The target is pyrimidine/purine nucleoside phosphorylase: MSQFENVTIIKKANVYYDGKVTSRSILFQDGSKKTLGILMPGQYDFGTDEKEIMEILDGELLVKLPGQEVWSEIKGGQSFEVPAKSRFQMDVKKISDYCCSYIQNS

The starting binder is a nanobody, numbered sequentially along its chain: EVQLVESGGGLVQPGGSLRLSCAASGYTFDIYEMGWYRQAPGKGREFVAAIYYEDVINYADSVKGRFTISRDNSKNTVYLQMNSLRAEDTAVYYCAAKGYSWPGLKYWGQGTQVTVSS

The two are predicted to dock like this:
Amino acid sequence: MSQFENVTIIKKANVYYDGKVTSRSILFQDGSKKTLGILMPGQYDFGTDEKEIMEILDGELLVKLPGQEVWSEIKGGQSFEVPAKSRFQMDVKKISDYCCSYIQNS
Amino acid sequence: EVQLVESGGGLVQPGGSLRLSCAASGYTFDIYEMGWYRQAPGKGREFVAAIYYEDVINYADSVKGRFTISRDNSKNTVYLQMNSLRAEDTAVYYCAAKGYSWPGLKYWGQGTQVTVSS
Repeated sequence: MSQFENVTIIKKANVYYDGKVTSRSILFQDGSKKTLGILMPGQYDFGTDEKEIMEILDGELLVKLPGQEVWSEIKGGQSFEVPAKSRFQMDVKKISDYCCSYIQNS
Repeated sequence: EVQLVESGGGLVQPGGSLRLSCAASGYTFDIYEMGWYRQAPGKGREFVAAIYYEDVINYADSVKGRFTISRDNSKNTVYLQMNSLRAEDTAVYYCAAKGYSWPGLKYWGQGTQVTVSS
């Protein structure tokens, strides 16, 4: 589905890199969390506590994943995973619309 | 810059209760979320409960109805009341905090052991 139903949206935004990366937290009834946000063109470094799935709904960026020496191109309609307890870098070429899912291992 | 100190862990029998506390100090102005995670031996770290900006609360399904998270804003302290404890709740419980402008990882406490055993 391209929509979320019966969720809680926290009104206060996450704001990183002087507003160039923003998101809002979406809480699901089963306790899982996602964020919806915008990446402006620019270069960013983020850390992860949980495994993340980054879905790029529209846009264009290069990503450098942990343990890789090269950058991968990601366009709208594509996604990538980032391992828990790691860091990744993005070089955003066009304004990008994203959904991040936070995955817990049990 | 943020320090988190957990307390309240221990050994309890199945069906028992414990109350965990997590006090935050240092640069706490920016905190957006405080919560509890747990890690059982041989397993990954698992979300338990969190309290967000304006007291929005989230629970993992496995603890709903048994655990209650609350906050004392005057002391920058969150609590986890754990009732009806089961053997599968045995874990190290970690407090975590995240700010709304941090593009990085959460701050984590050192953890407190909760053991549910007869």

All structures and binding outcomes here are computed predictions, not laboratory measurements.

The binder's Asn58 (CDR2) touches target Leu27 and Gly31, and its Pro103 (CDR3) lies against target Tyr16, Tyr17 and Phe46, with a backbone hydrogen bond to Gly47. If we mutate asparagine 58 to arginine and proline 103 to arginine, does binding go down? Yes, predicted binding drops sharply. No reliable pose emerges, and this mutant alone cannot apportion the blame.

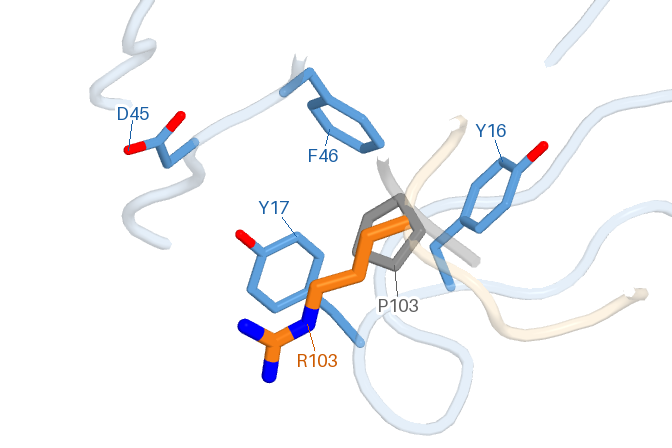
Proline 103 to arginine near target Tyr16, Tyr17 and Phe46, with the old side chain gray, the new one orange and target residues blue. Throughout, dashed lines are the polar contacts of just the one model drawn; the text counts only contacts that most of the models share.

In CDR3, Tyr100 rests on target Lys12 and bonds backbone to backbone with Val15, while Trp102 grazes target Tyr16. With tyrosine 100 to arginine and tryptophan 102 to arginine, how does the mutant compare with the current lead? It is predicted to bind about as well, so the lead stays. Arg100 keeps Lys12 and trades the Val15 bond for one to the target's Ala13 backbone, while Arg102 still grazes Tyr16. Gains and losses may cancel.

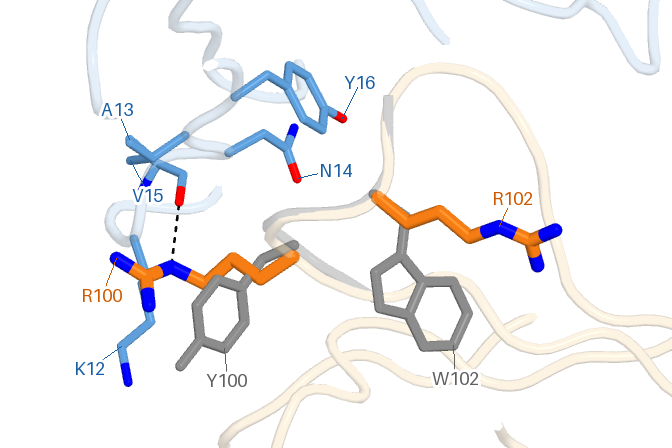
Tyrosine 100 and tryptophan 102 to arginine, beside target Lys12 through Tyr16.

The binder's Tyr53 (CDR2) leans on target Lys12, and its Gly104 (CDR3) brushes target Gly47. Is there any binding penalty from tyrosine 53 to threonine with glycine 104 to glutamine? Yes, a large one is predicted, and the placement becomes uncertain. Losing the ring or the glycine's flexibility could be responsible.

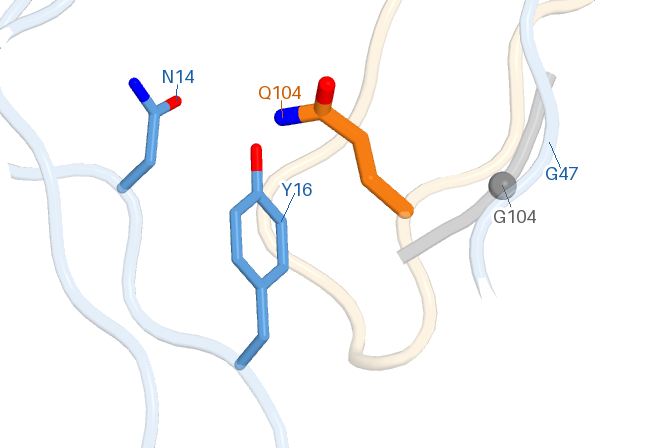
Glycine 104 to glutamine, laid onto the earlier pose, near target Asn14, Tyr16 and Gly47.

Ser101, in CDR3, only skims target Val15 and Tyr16. Would serine 101 to aspartate be expected to raise or lower binding? Lower it, most likely by a lot. The mutant has no dependable pose, and the serine's light contacts do not explain why.

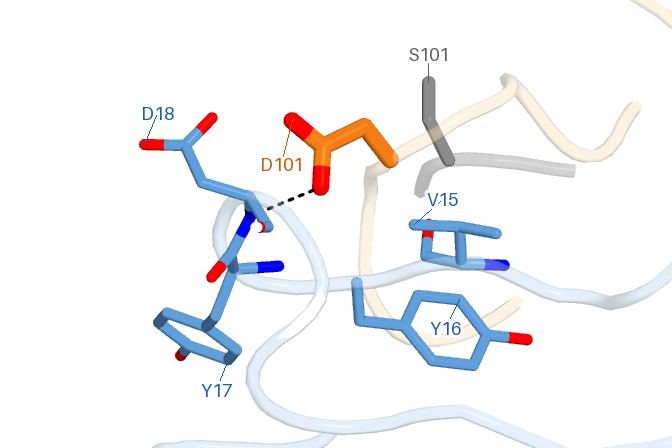
Serine 101 to aspartate beside target Val15 through Asp18.

The binder's Pro103 still sits against target Tyr16, Tyr17 and Phe46. Is proline 103 to arginine worth making alone? Probably not, as predicted binding falls steeply and no convincing complex forms. In this background, the loop may rely on proline's rigidity.

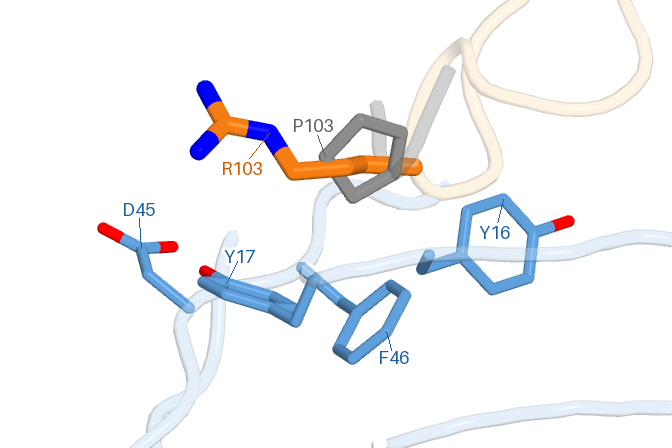
Proline 103 to arginine near target Tyr16, Tyr17 and Phe46.

Lys106, in CDR3, contacts target Asp49 and forms a salt bridge with Glu50. If we introduce lysine 106 to tyrosine, does binding go down? Yes, it is predicted to drop. Tyr106 keeps Asp49 and hydrogen-bonds to target Lys33, but the salt bridge goes, and the binder's Tyr32, Val56 and Leu105 each lose a contact. Here the new bond apparently cannot cover those losses.

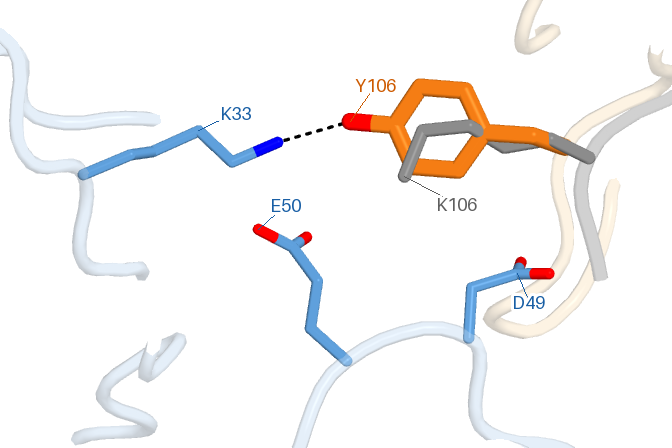
Lysine 106 to tyrosine among target Lys33, Asp49 and Glu50.

The binder's Trp102 makes only glancing contact with target Tyr16. How does the tryptophan 102 to phenylalanine mutant compare with the current lead? It is predicted to bind far more weakly, with no trustworthy pose. So faint a contact does not account for this.

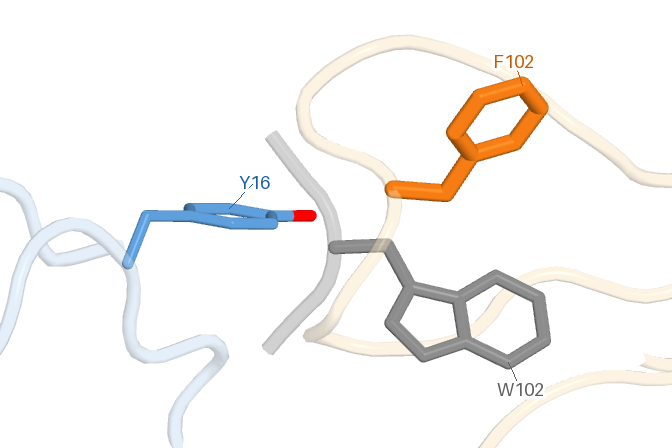
Tryptophan 102 to phenylalanine beside target Tyr16.

The binder's Pro103 meets the target's aromatic patch, and its Lys106 pairs with target Glu50. Is there any penalty from combining proline 103 to arginine with lysine 106 to tyrosine? None; a gain is predicted, and this mutant becomes the current lead. Arg103 lies along target Tyr16 and Phe46 and forms a salt bridge with Glu52. Tyr106 holds target Asp49, which gains a backbone bond to the binder's Gly104. Each mutation hurts alone, so together they probably let the loop settle differently.

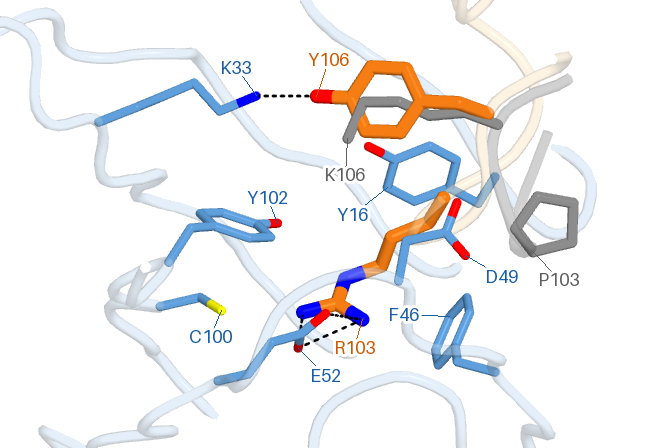
Proline 103 to arginine and lysine 106 to tyrosine, near target Tyr16, Phe46, Asp49 and Glu52.

The binder's Asn58 touches target Leu27 and Gly31, while its Arg103 reaches target Glu52. Would asparagine 58 to arginine with arginine 103 to proline raise or lower binding? Lower it greatly, the prediction says. Arg58 contacts target Leu27, Gly31 and Lys33, but Pro103 keeps only Phe46, and Gly104 loses its bond to Asp49. Undoing the pairing of Arg103 with Tyr106 is the likely cost.

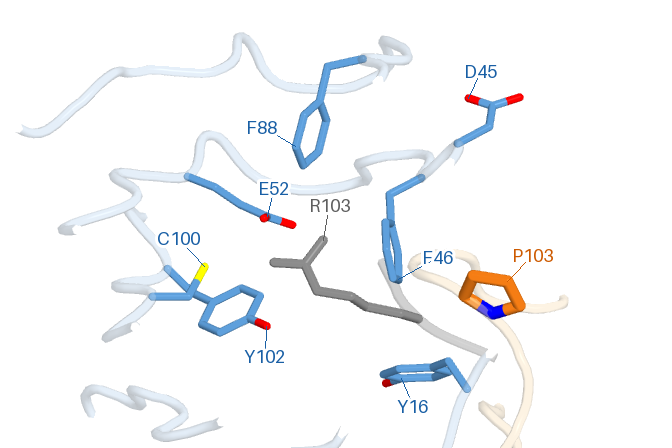
Arginine 103 to proline near target Tyr16, Phe46 and Glu52.

In the current lead, Ser101 still skims target Val15 and Tyr16. Is serine 101 to aspartate worth making now? Probably not; a large fall in binding is predicted. Asp101 makes the same faint contacts, so they offer no explanation, though negative charge may be unwelcome here.

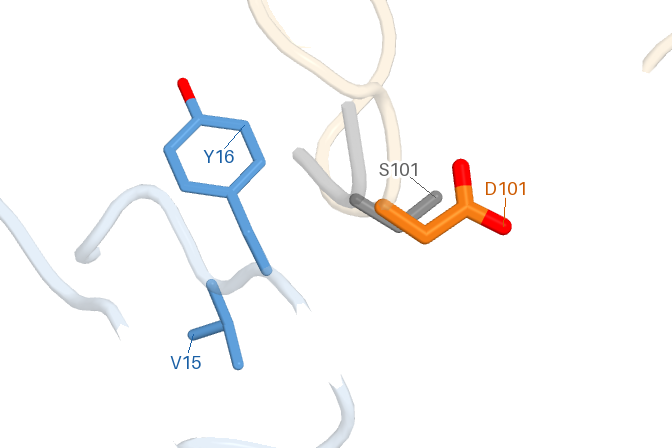
Serine 101 to aspartate beside target Val15 and Tyr16.

Leu105, in CDR3, nestles against target Gly47 and Thr48. If we introduce leucine 105 to glutamate, does binding go down? Yes, predicted binding plunges, and the pose is unresolved. Glutamate probably replaces useful nonpolar contact with a charge too close to target Asp49.

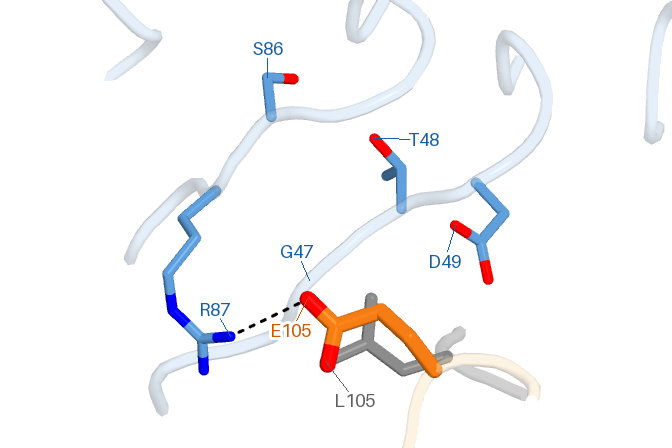
Leucine 105 to glutamate near target Gly47, Thr48 and Asp49.

The binder's Arg103 engages target Tyr16, Phe46 and Glu52. How does the arginine 103 to aspartate mutant compare with the current lead? It is predicted to bind more weakly. Asp103 finds a salt bridge with target Arg87 and a backbone bond with Gly47, but these seem a poor exchange for the aromatic contacts, the Glu52 bridge and Gly104's bond to Asp49.

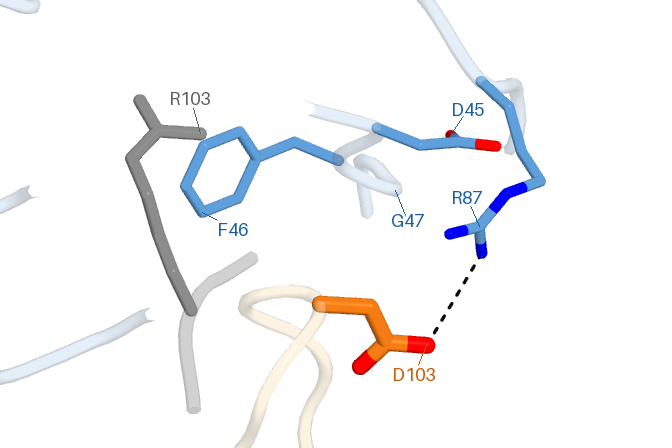
Arginine 103 to aspartate, with the old binder laid onto the new pose, near target Phe46, Gly47 and Arg87.

The binder's Asn58 touches target Leu27 and hydrogen-bonds to the Gly31 backbone. Is there any penalty from asparagine 58 to arginine alone? None; it is a predicted bonus, and this mutant takes the lead. Arg58 keeps those contacts and extends along target Lys33, while framework Tyr37 gains contact with target Glu50. The added packing appears to outweigh the repulsion from Lys33.

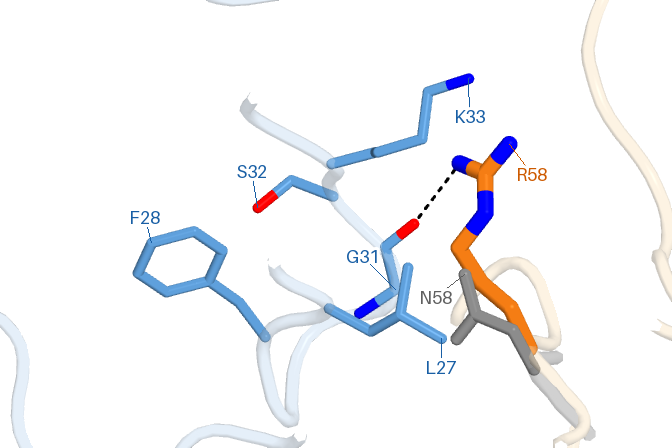
Asparagine 58 to arginine near target Leu27, Gly31 and Lys33.

The binder's Tyr100 still meets target Lys12 and Val15, and its Trp102 grazes Tyr16. Would tyrosine 100 to arginine with tryptophan 102 to arginine now raise or lower binding? Raise it, according to the prediction, and both enter the current lead. This time Arg100 adds the bond to target Ala13 while keeping Val15 and Lys12, and Arg102 remains peripheral. The extra bond may explain the gain, though neither mutation is tested alone.

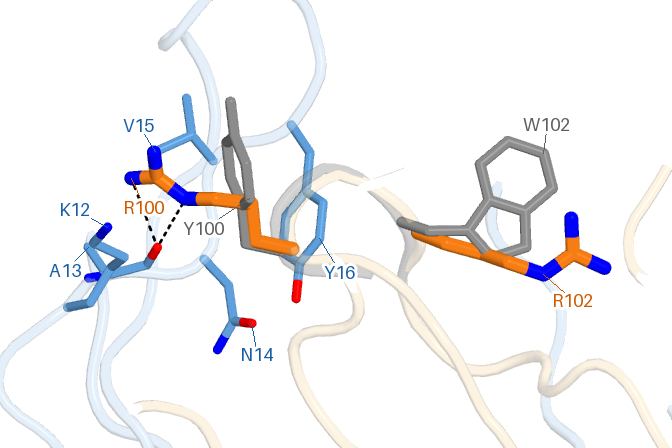
Tyrosine 100 and tryptophan 102 to arginine, beside target Lys12 through Tyr16.

The binder's Tyr53 rests on target Lys12. Is tyrosine 53 to aspartate worth making? Probably not, since binding is predicted to fall. Asp53 makes no lasting contact, the binder's Tyr32 lets go of Lys12, and Arg100 shifts its bond from Ala13 to Lys12. A ring against the lysine's carbon chain seems more useful than an opposite charge.

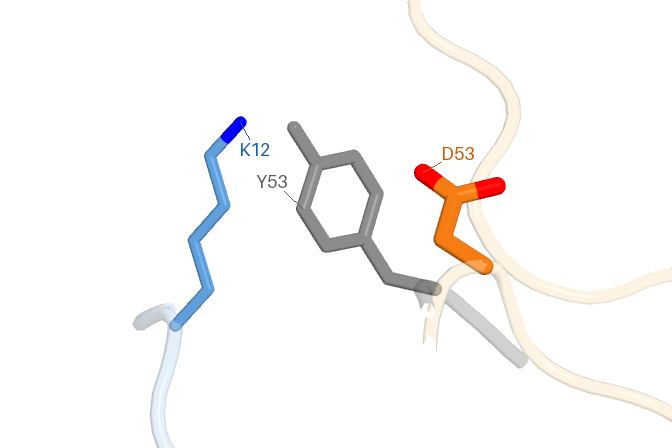
Tyrosine 53 to aspartate beside target Lys12.

The binder's Arg58 lies along target Leu27 and Lys33 and bonds to the Gly31 backbone. If we introduce arginine 58 to tyrosine, does binding go down? Yes, heavily, in the prediction. Tyr58 touches Leu27 and Gly31 without that bond, and the binder's Tyr32 and Tyr37 lose contacts too. The bond, which asparagine and arginine both supply, probably helps seat the binder.

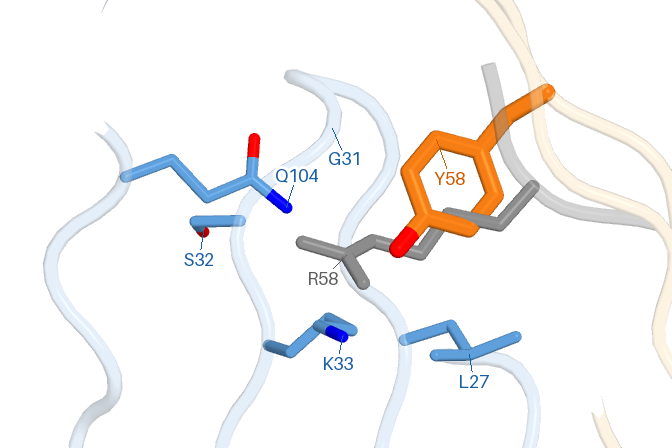
Arginine 58 to tyrosine near target Leu27, Gly31 and Lys33.

The binder's Gly104 bonds backbone to backbone with target Asp49. How does the glycine 104 to arginine mutant compare with the current lead? It is predicted to bind much more weakly. Arg104 takes over target Tyr16, Phe46 and Glu52 from Arg103 and bonds to target Tyr102, but the Asp49 bond disappears. The two arginines seem to compete for one site.

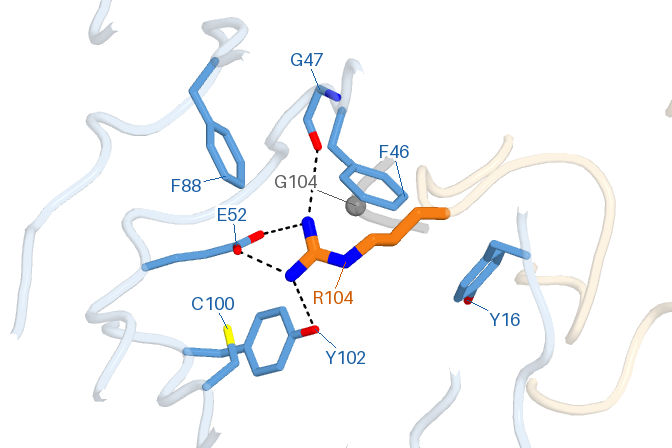
Glycine 104 to arginine near target Tyr16, Phe46, Glu52 and Tyr102.

The best design carries arginine at 58, 100, 102 and 103 and tyrosine at 106, and is predicted to bind far better than the start, with a confidently modelled interface: EVQLVESGGGLVQPGGSLRLSCAASGYTFDIYEMGWYRQAPGKGREFVAAIYYEDVIRYADSVKGRFTISRDNSKNTVYLQMNSLRAEDTAVYYCAAKGRSRRGLYYWGQGTQVTVSS

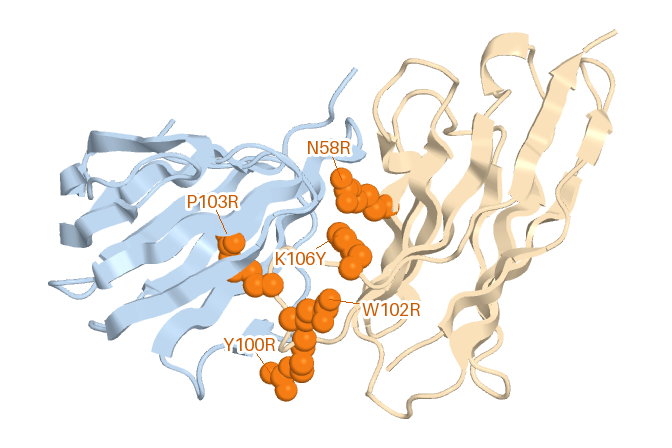
The final complex, target pale blue and binder pale orange, with side chains that differ from the start as orange spheres.

The predictions favor a binder whose CDR3 puts Arg103 against the target's Tyr16, Phe46 and Glu52, provided Tyr106 accompanies it. Around these, they favor glycine at 104 for its backbone bond to target Asp49, and nonpolar leucine at 105. Along the target's Lys12 to Val15 stretch, they favor the rings of Tyr32 and Tyr53, plus hydrogen-bonding Arg100, introduced with Arg102. Position 58 does best with a long donor that reaches the target's Gly31 backbone. The unmutated Glu33, Tyr37 and Trp108 add polar contacts to target Lys33, Glu50 and Asp49, respectively.

The predictions disfavor acidic side chains at binder positions 53, 101, 103 and 105, tyrosine at 58, phenylalanine at 102 and a competing arginine at 104. They also favor judging mutations in context, since two that each hurt alone can help together.